A binder for this site must cover a stretch of leucine, isoleucine and aromatic side chains while accommodating the histidines, serines and arginines set among them. Burying nonpolar surface is generally favorable, but burying a polar group without a partner has a cost. The target is a mycothiol-dependent enzyme of the maleylpyruvate isomerase family from an Actinomycetota bacterium, and the binder is a helical miniprotein of 78 residues. All structures and effects on binding are computed, reflecting a prediction model's assessment of the interface rather than any measurement.

Target sequence: MDAALARTIDAQVAGAAASHQRLLATLDRGLELAATSPAGAGALSDAACRAPSLLAGWSRGHLLSHIARNAESHVRMFQAATRGEVSEQYPGGKATRDREIDEGSSKSAVQLVADVRTAIYMLEAAWAAATETTWSGHGIKSHATKSSSTTPCRSESGCPPPT

Starting binder sequence: MDLEELRELLKELKEGKGDEKEIIQKIESVIDDMPPPKSIEEALLQYAETLEYYAELLVDDPDLAEYRNSVIKKYKKK

Modelled complex:
Amino acid sequence: MDAALARTIDAQVAGAAASHQRLLATLDRGLELAATSPAGAGALSDAACRAPSLLAGWSRGHLLSHIARNAESHVRMFQAATRGEVSEQYPGGKATRDREIDEGSSKSAVQLVADVRTAIYMLEAAWAAATETTWSGHGIKSHATKSSSTTPCRSESGCPPPT
Amino acid sequence: MDLEELRELLKELKEGKGDEKEIIQKIESVIDDMPPPKSIEEALLQYAETLEYYAELLVDDPDLAEYRNSVIKKYKKK
């Protein structure tokens, strides 16, 4: 890996980590407000987590659950790549991914934020543990996934079942 | 569909130009059709853009708009 590419990767990792810090600060502020003024603007109460989001059929809890599950999927891929292995991003396909998001979405606001924080910290740890083996990159199974690369999802509120 | 299209749509969403609902539907289509990453570098880029998108949706009501503005300022080169 040449020096210019290494600097680009470092910049992208730093940018994502900065986004993590901003997200966590926003979520922590929302929890703090919920504890002192639960009906107030910006409060991330349990009720606020049940509120609809801009995505049809998804609540704010779904968005938080998705962020956690997505970070966890990248932890798996990065840890496997650091070991010189290949991993699927979503074992069990999109239907399993969607079910896990939905199952996590009903948690309390505190637990939803805790899941996001834990997943983000694990992902940042996986980035910090990355070596040249990780970034030299035969590590992602981009062509062997039977269902996710050949049957794109198009439906009102979700993805098609895995094939 | 690729990361460049996702980046451009996310930029439009953050700037508030055009029909927000239509932009979100296009972003969801791009994400649904996005192939698995071909490399760890591509996985990092896909993660970063997807994170920004779902974080943007979290601040969709006015009481969280401060997060959106803060992310735009800090994410662009400091």

Each step modifies the baseline, the best binder so far. The first combines Ile40→Thr and Tyr47→Ala in the binder's third helix. Ile40 rests against target Phe78, Ala81, Trp135 and Ile140, while Tyr47 hydrogen-bonds to target His20 in a pocket that includes His74, Leu123 and Trp127. The pair likely disfavors complex formation strongly and is dropped. The variant cannot be placed reliably. Emptying the tyrosine pocket is a plausible cause, although neither substitution is isolated.

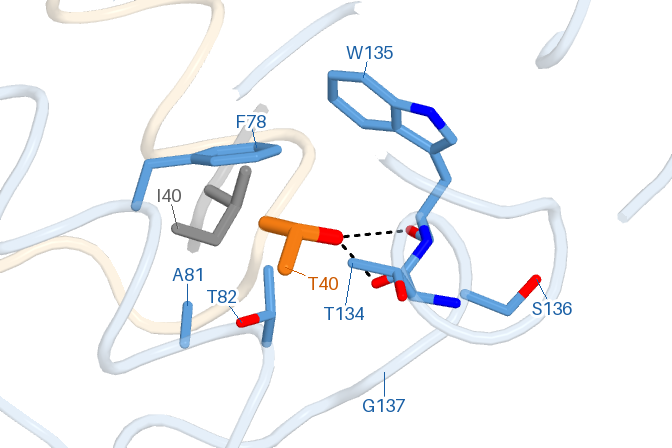
Binder Ile40→Thr near target Phe78, Ala81 and Trp135, with the old side chain gray, the new one orange and target residues blue. Dashes in these pictures mark polar contacts in a single prediction; the text counts only contacts that most of the models share.

The next step pairs Glu28→Tyr, in the second helix beside target Leu55, with Ile40→Val. Swapped into the baseline, these changes impair predicted binding and are discarded. Tyr28 adds contact with target Trp58, and Val40 loses target Ala81 and Ile140. The binder also shifts, breaking its Glu52 hydrogen bond to target Ser19 and bringing its Asp32 near target Asp98, where repulsion may contribute.

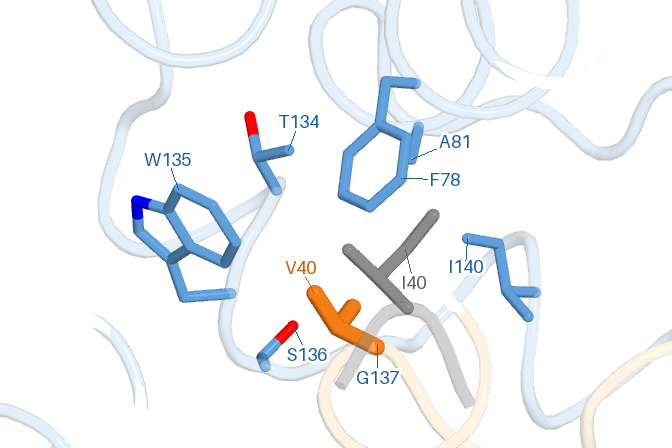
Binder Ile40→Val near target Phe78, Ala81, Trp135 and Ile140.

Glu52→Thr changes the partner of target Ser19, and Asp63→Ser changes a residue without a stable contact. With both in place, binding is predicted to be far weaker than for the baseline, which stands. No dependable model of the complex emerges, but threonine may be too short to replace the glutamate's polar contact.

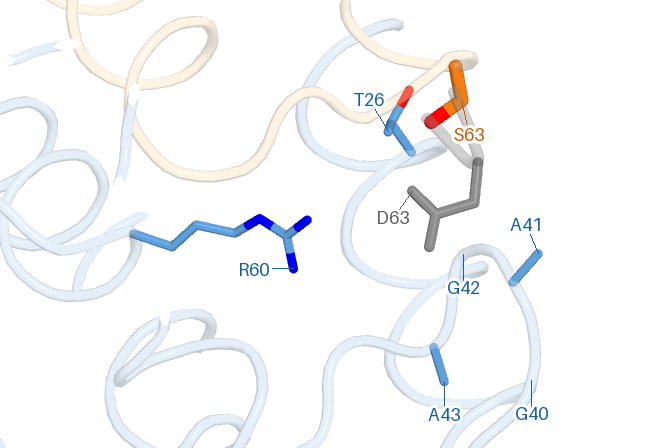
Binder Asp63→Ser, overlaid on the earlier pose, near target Thr26, Gly42 and Arg60.

Leu45→Glu and Pro62→Leu both fall in the third helix, where Leu45 lies against target Gln12 and Pro62 has no consistent partner. Predicted affinity rises, and both substitutions enter the baseline. Glu45 adds a hydrogen bond to target Gln12, while Leu62 grazes target Thr26 and Gly42. The gain could come from pairing the glutamine's amide, from removing a helical proline, or from both.

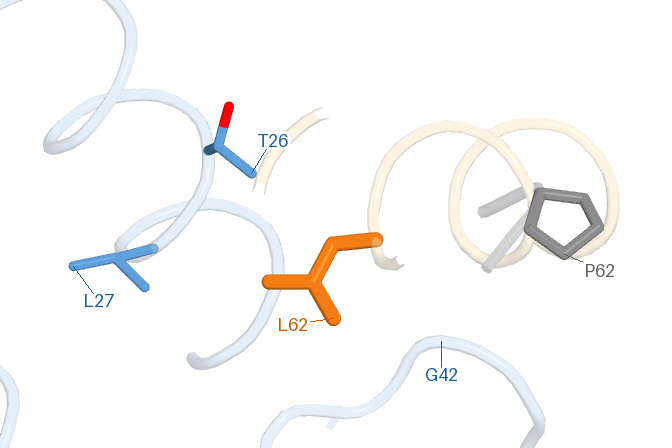
Binder Pro62→Leu near target Thr26, Leu27 and Gly42, with the old binder overlaid on the new pose.

Leu58→Pro replaces a residue nestled against target Leu63 and Leu64, and Leu62→Pro restores the earlier proline. The variant shows greatly reduced binding in the prediction and is set aside. Its placement is uncertain. Proline lacks the backbone NH that a helix uses for hydrogen bonding, so two of them may distort this segment.

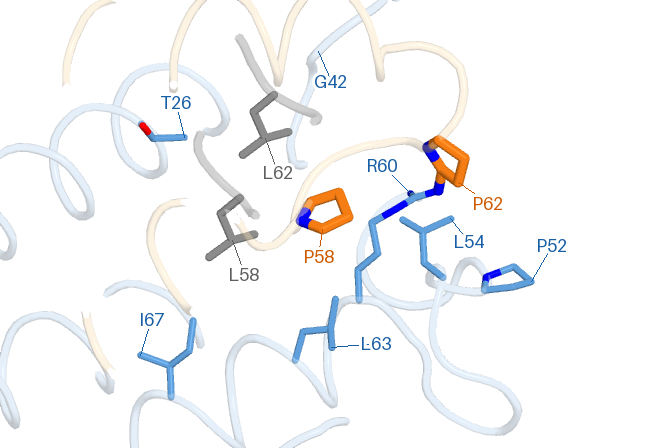
Binder Leu58→Pro and Leu62→Pro near target Thr26, Arg60 and Leu63.

Leu51→Phe enlarges a residue lying over target Ser19 and His20, while Lys73→Ser alters one with no regular contact. The variant's predicted binding roughly parallels the baseline, which is retained. Phe51 additionally reaches target Leu23, Ile67 and Ile120, but binder Glu45 loses its packing against target Gln12. The wider nonpolar contact brings no evident net benefit.

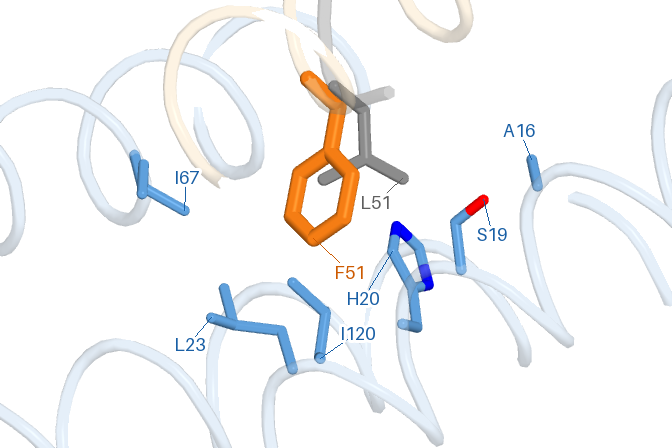
Binder Leu51→Phe among target Ser19, His20, Leu23, Ile67 and Ile120.

Asp32→Glu lengthens a side chain that brushes target Lys94, and Glu41→Asp shortens one that leans on target Ile9. Together they likely disfavor complex formation, and neither is kept. Glu32 has no lasting contact, Asp41 still meets target Ile9, and binder Glu45 disengages from target Gln12. Since charge is conserved, the cause may be altered reach or aspartate's lower helix propensity.

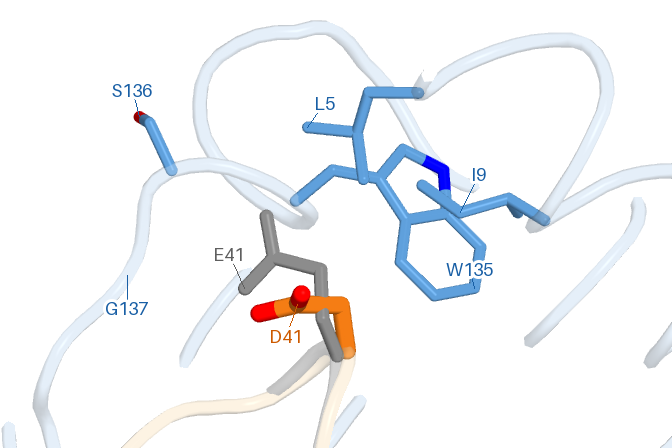
Binder Glu41→Asp near target Leu5, Ile9 and Trp135.

Glu45→Leu reverts the hydrogen-bond partner of target Gln12, and Asp61→Asn neutralizes a residue that forms a salt bridge with target Arg60. Introduced into the baseline, the pair impairs modelled binding and is not adopted. Leu45 touches target Gln12 without a hydrogen bond, and Asn61 trades the salt bridge for a backbone hydrogen bond with the same arginine. The lost bond at position 45 may matter, but the two effects cannot be separated.

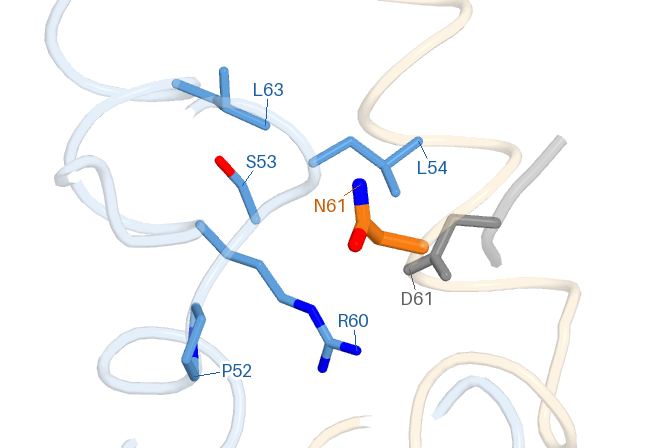
Binder Asp61→Asn near target Ser53, Arg60 and Leu63.

Tyr53→Leu changes a residue that skims target Leu55, and Leu57→Phe changes one seated on the target loop at Leu54 and Leu55. With these in place, expected binding is far weaker, so the baseline stays. Leu53 makes no persistent contact, Phe57 keeps only target Leu55, and binder Glu45 loses its hydrogen bond. A rigid ring may fit this loop less well than leucine.

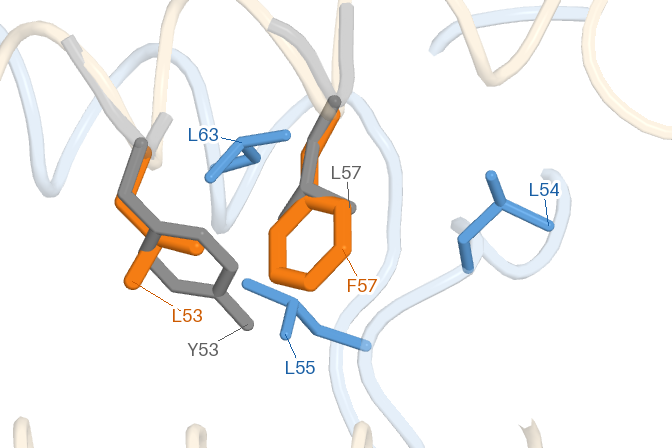
Binder Leu57→Phe and Tyr53→Leu near target Leu54, Leu55 and Leu63.

Asp60→Leu and Asp61→Thr remove adjacent carboxylates, the first lacking a stable partner and the second paired with target Arg60. With this modification, predicted affinity rises, and both are carried forward. Leu60 meets target Leu54, and Thr61 stays against target Arg60, although binder Glu45 loses packing on target Gln12. The salt bridge appears dispensable here, perhaps because nonpolar contact with the loop compensates.

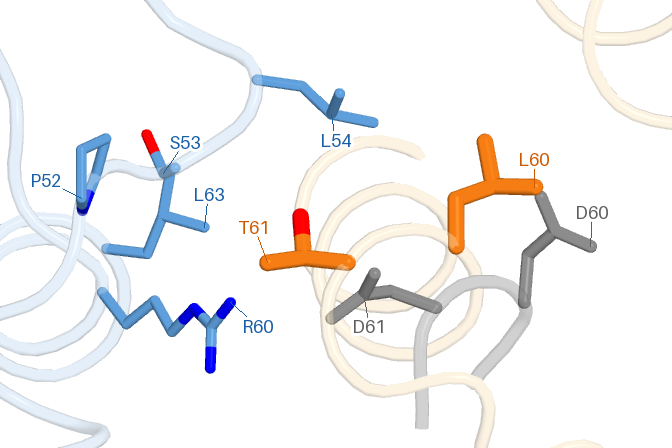
Binder Asp61→Thr and Asp60→Leu near target Leu54, Arg60 and Leu63.

Lys38→Phe alters a binder loop residue in light contact with target Ile140, and Leu51→Gln places an amide over target Ser19 and His20. The variant shows sharply reduced computed binding and is rejected. Phe38 engages target Met77 and Gly139 through Lys141, and Gln51 hydrogen-bonds to target Ser19. However, the binder shifts, and its Ile24 and Glu28 leave target Leu54 and Leu55. That displacement, or the cost of burying an amide, may outweigh the new contacts.

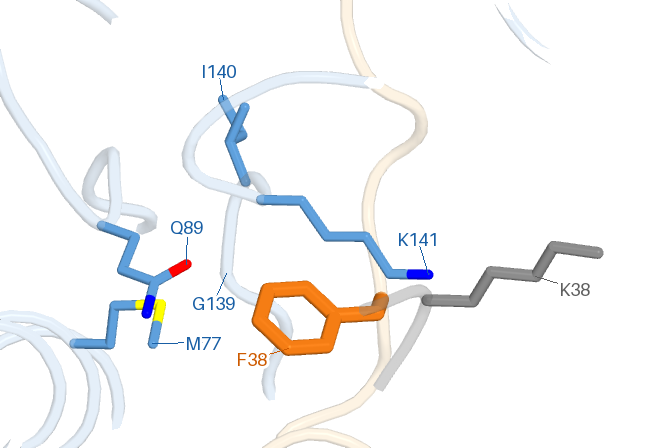
Binder Lys38→Phe near target Met77, Gly139, Ile140 and Lys141.

Ala43→Gly trims a residue just within reach of target His74 and Ile140, while Tyr47→His puts a smaller ring in the pocket at target His20. Predicted binding underperforms the baseline by a wide margin, and the pair is dropped. His47 keeps the hydrogen bond but no longer packs against target His20, and Gly43 makes only glancing contacts. Poorer pocket filling or a helix loosened by glycine could be responsible.

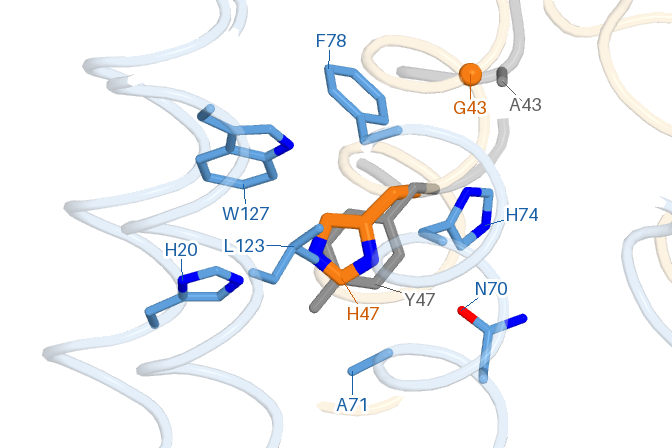
Binder Tyr47→His and Ala43→Gly near target His20, His74, Phe78 and Trp127.

Ile40→Gly removes the side chain that meets target Phe78, Ala81, Trp135 and Ile140, and Asp63→Gln changes a residue with no firm contact. The pair likely favors complex formation and joins the baseline. Gly40 forms backbone-to-backbone hydrogen bonds with target Thr134 and Trp135, and binder Glu41 does so with Trp135. Binder Ala43 settles against target Phe78, Gln63 remains unengaged, and some packing farther along the helix is lost, including that of binder Leu60. Glycine probably lets the two main chains approach closely enough to pair.

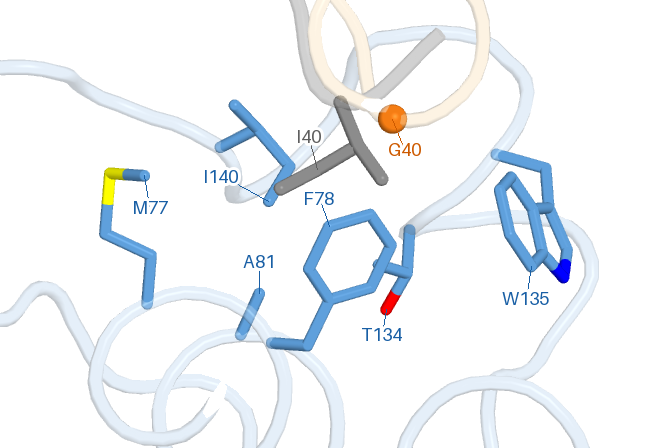
Binder Ile40→Gly near target Phe78, Thr134 and Trp135.

Ser39→Phe enlarges a loop residue that lightly contacts target Thr134 through Gly137 and Ile140. It comes with Glu52→Tyr, at a glutamate that now holds both a hydrogen bond to target Ser19 and a salt bridge with target Arg22. Swapped into the baseline, these substitutions severely impair predicted binding and are discarded. Phe39 contacts only target Gly137, and Tyr52 finds no stable partner. Loss of the glutamate's polar contacts would also fit the Glu52→Thr result, though bulk at position 39 may contribute.

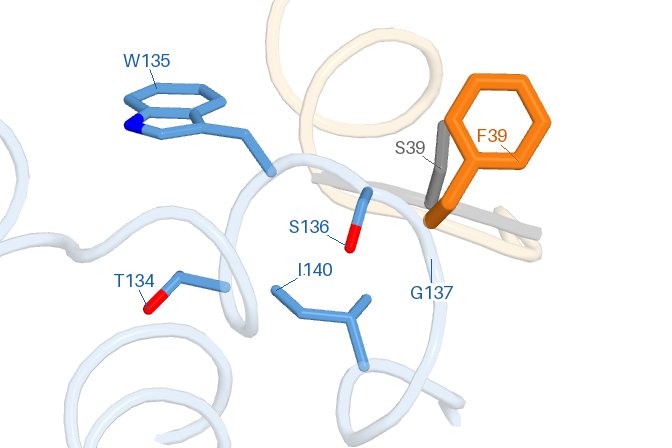
Binder Ser39→Phe near target Thr134, Trp135, Gly137 and Ile140.

Pro36→Gln changes a loop residue resting on target Ser142, and Leu44→Lys changes one enclosed by target Gln12, Val13, Trp127 and Trp135. With both in place, binding is predicted to be far weaker than for the baseline, which is kept. The binder has no well-defined position, plausibly because a charged lysine is costly to bury in this largely nonpolar pocket.

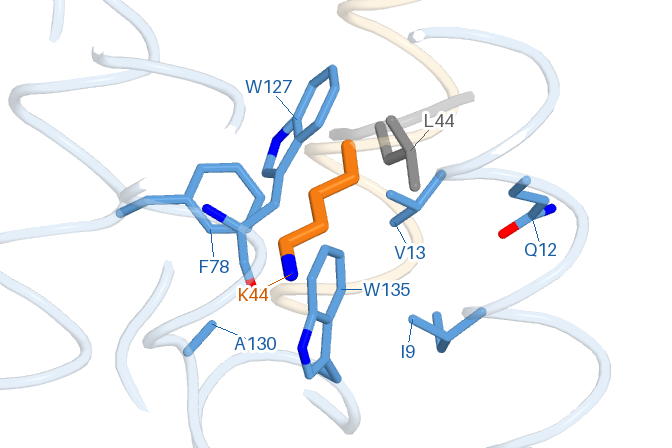
Binder Leu44→Lys, overlaid on the earlier pose, near target Val13, Trp127 and Trp135.

The best design carries Ile40→Gly, Leu45→Glu, Asp60→Leu, Asp61→Thr, Pro62→Leu and Asp63→Gln. Its interface is modelled with confidence, and its predicted binding is far better than that of the starting binder.

Final binder sequence: MDLEELRELLKELKEGKGDEKEIIQKIESVIDDMPPPKSGEEALEQYAETLEYYAELLVLTLQLAEYRNSVIKKYKKK

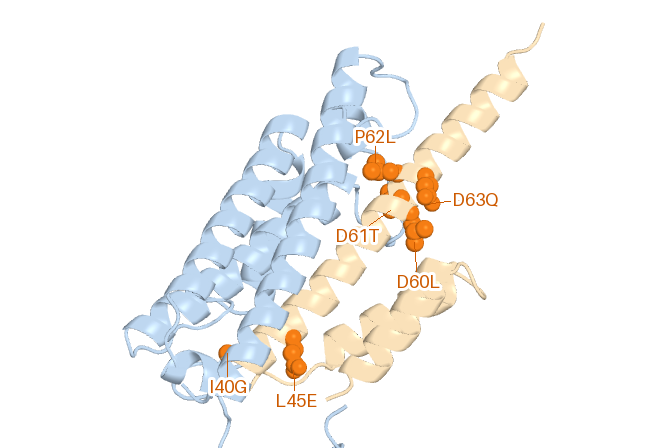
The final complex, with the target pale blue, the binder pale orange and side chains that differ from the start as orange spheres.

The predictions favor an interface carried by the binder's third helix, although paired substitutions leave individual roles inferred. At its center, they favor leucine at 44 against the target's tryptophans, tyrosine at 47 to fill the pocket and bond to target His20, and glutamate at 52 for target Ser19 and Arg22. Position 51 appears to accept leucine or phenylalanine, and leucines at 57 and 58 suit the target's leucine patch. Glycine at 40 permits backbone pairing, while threonine at 61 hydrogen-bonds to the backbone of target Leu54 in the final model. Glutamate at 45 and leucines at 60 and 62 accompany gains but are not among the final design's main contacts. The predictions argue against proline at 58, positive charge at 44, smaller residues at 47, loss of the carboxylate at 52, and new contacts that come at the expense of those with target Leu54 and Leu55.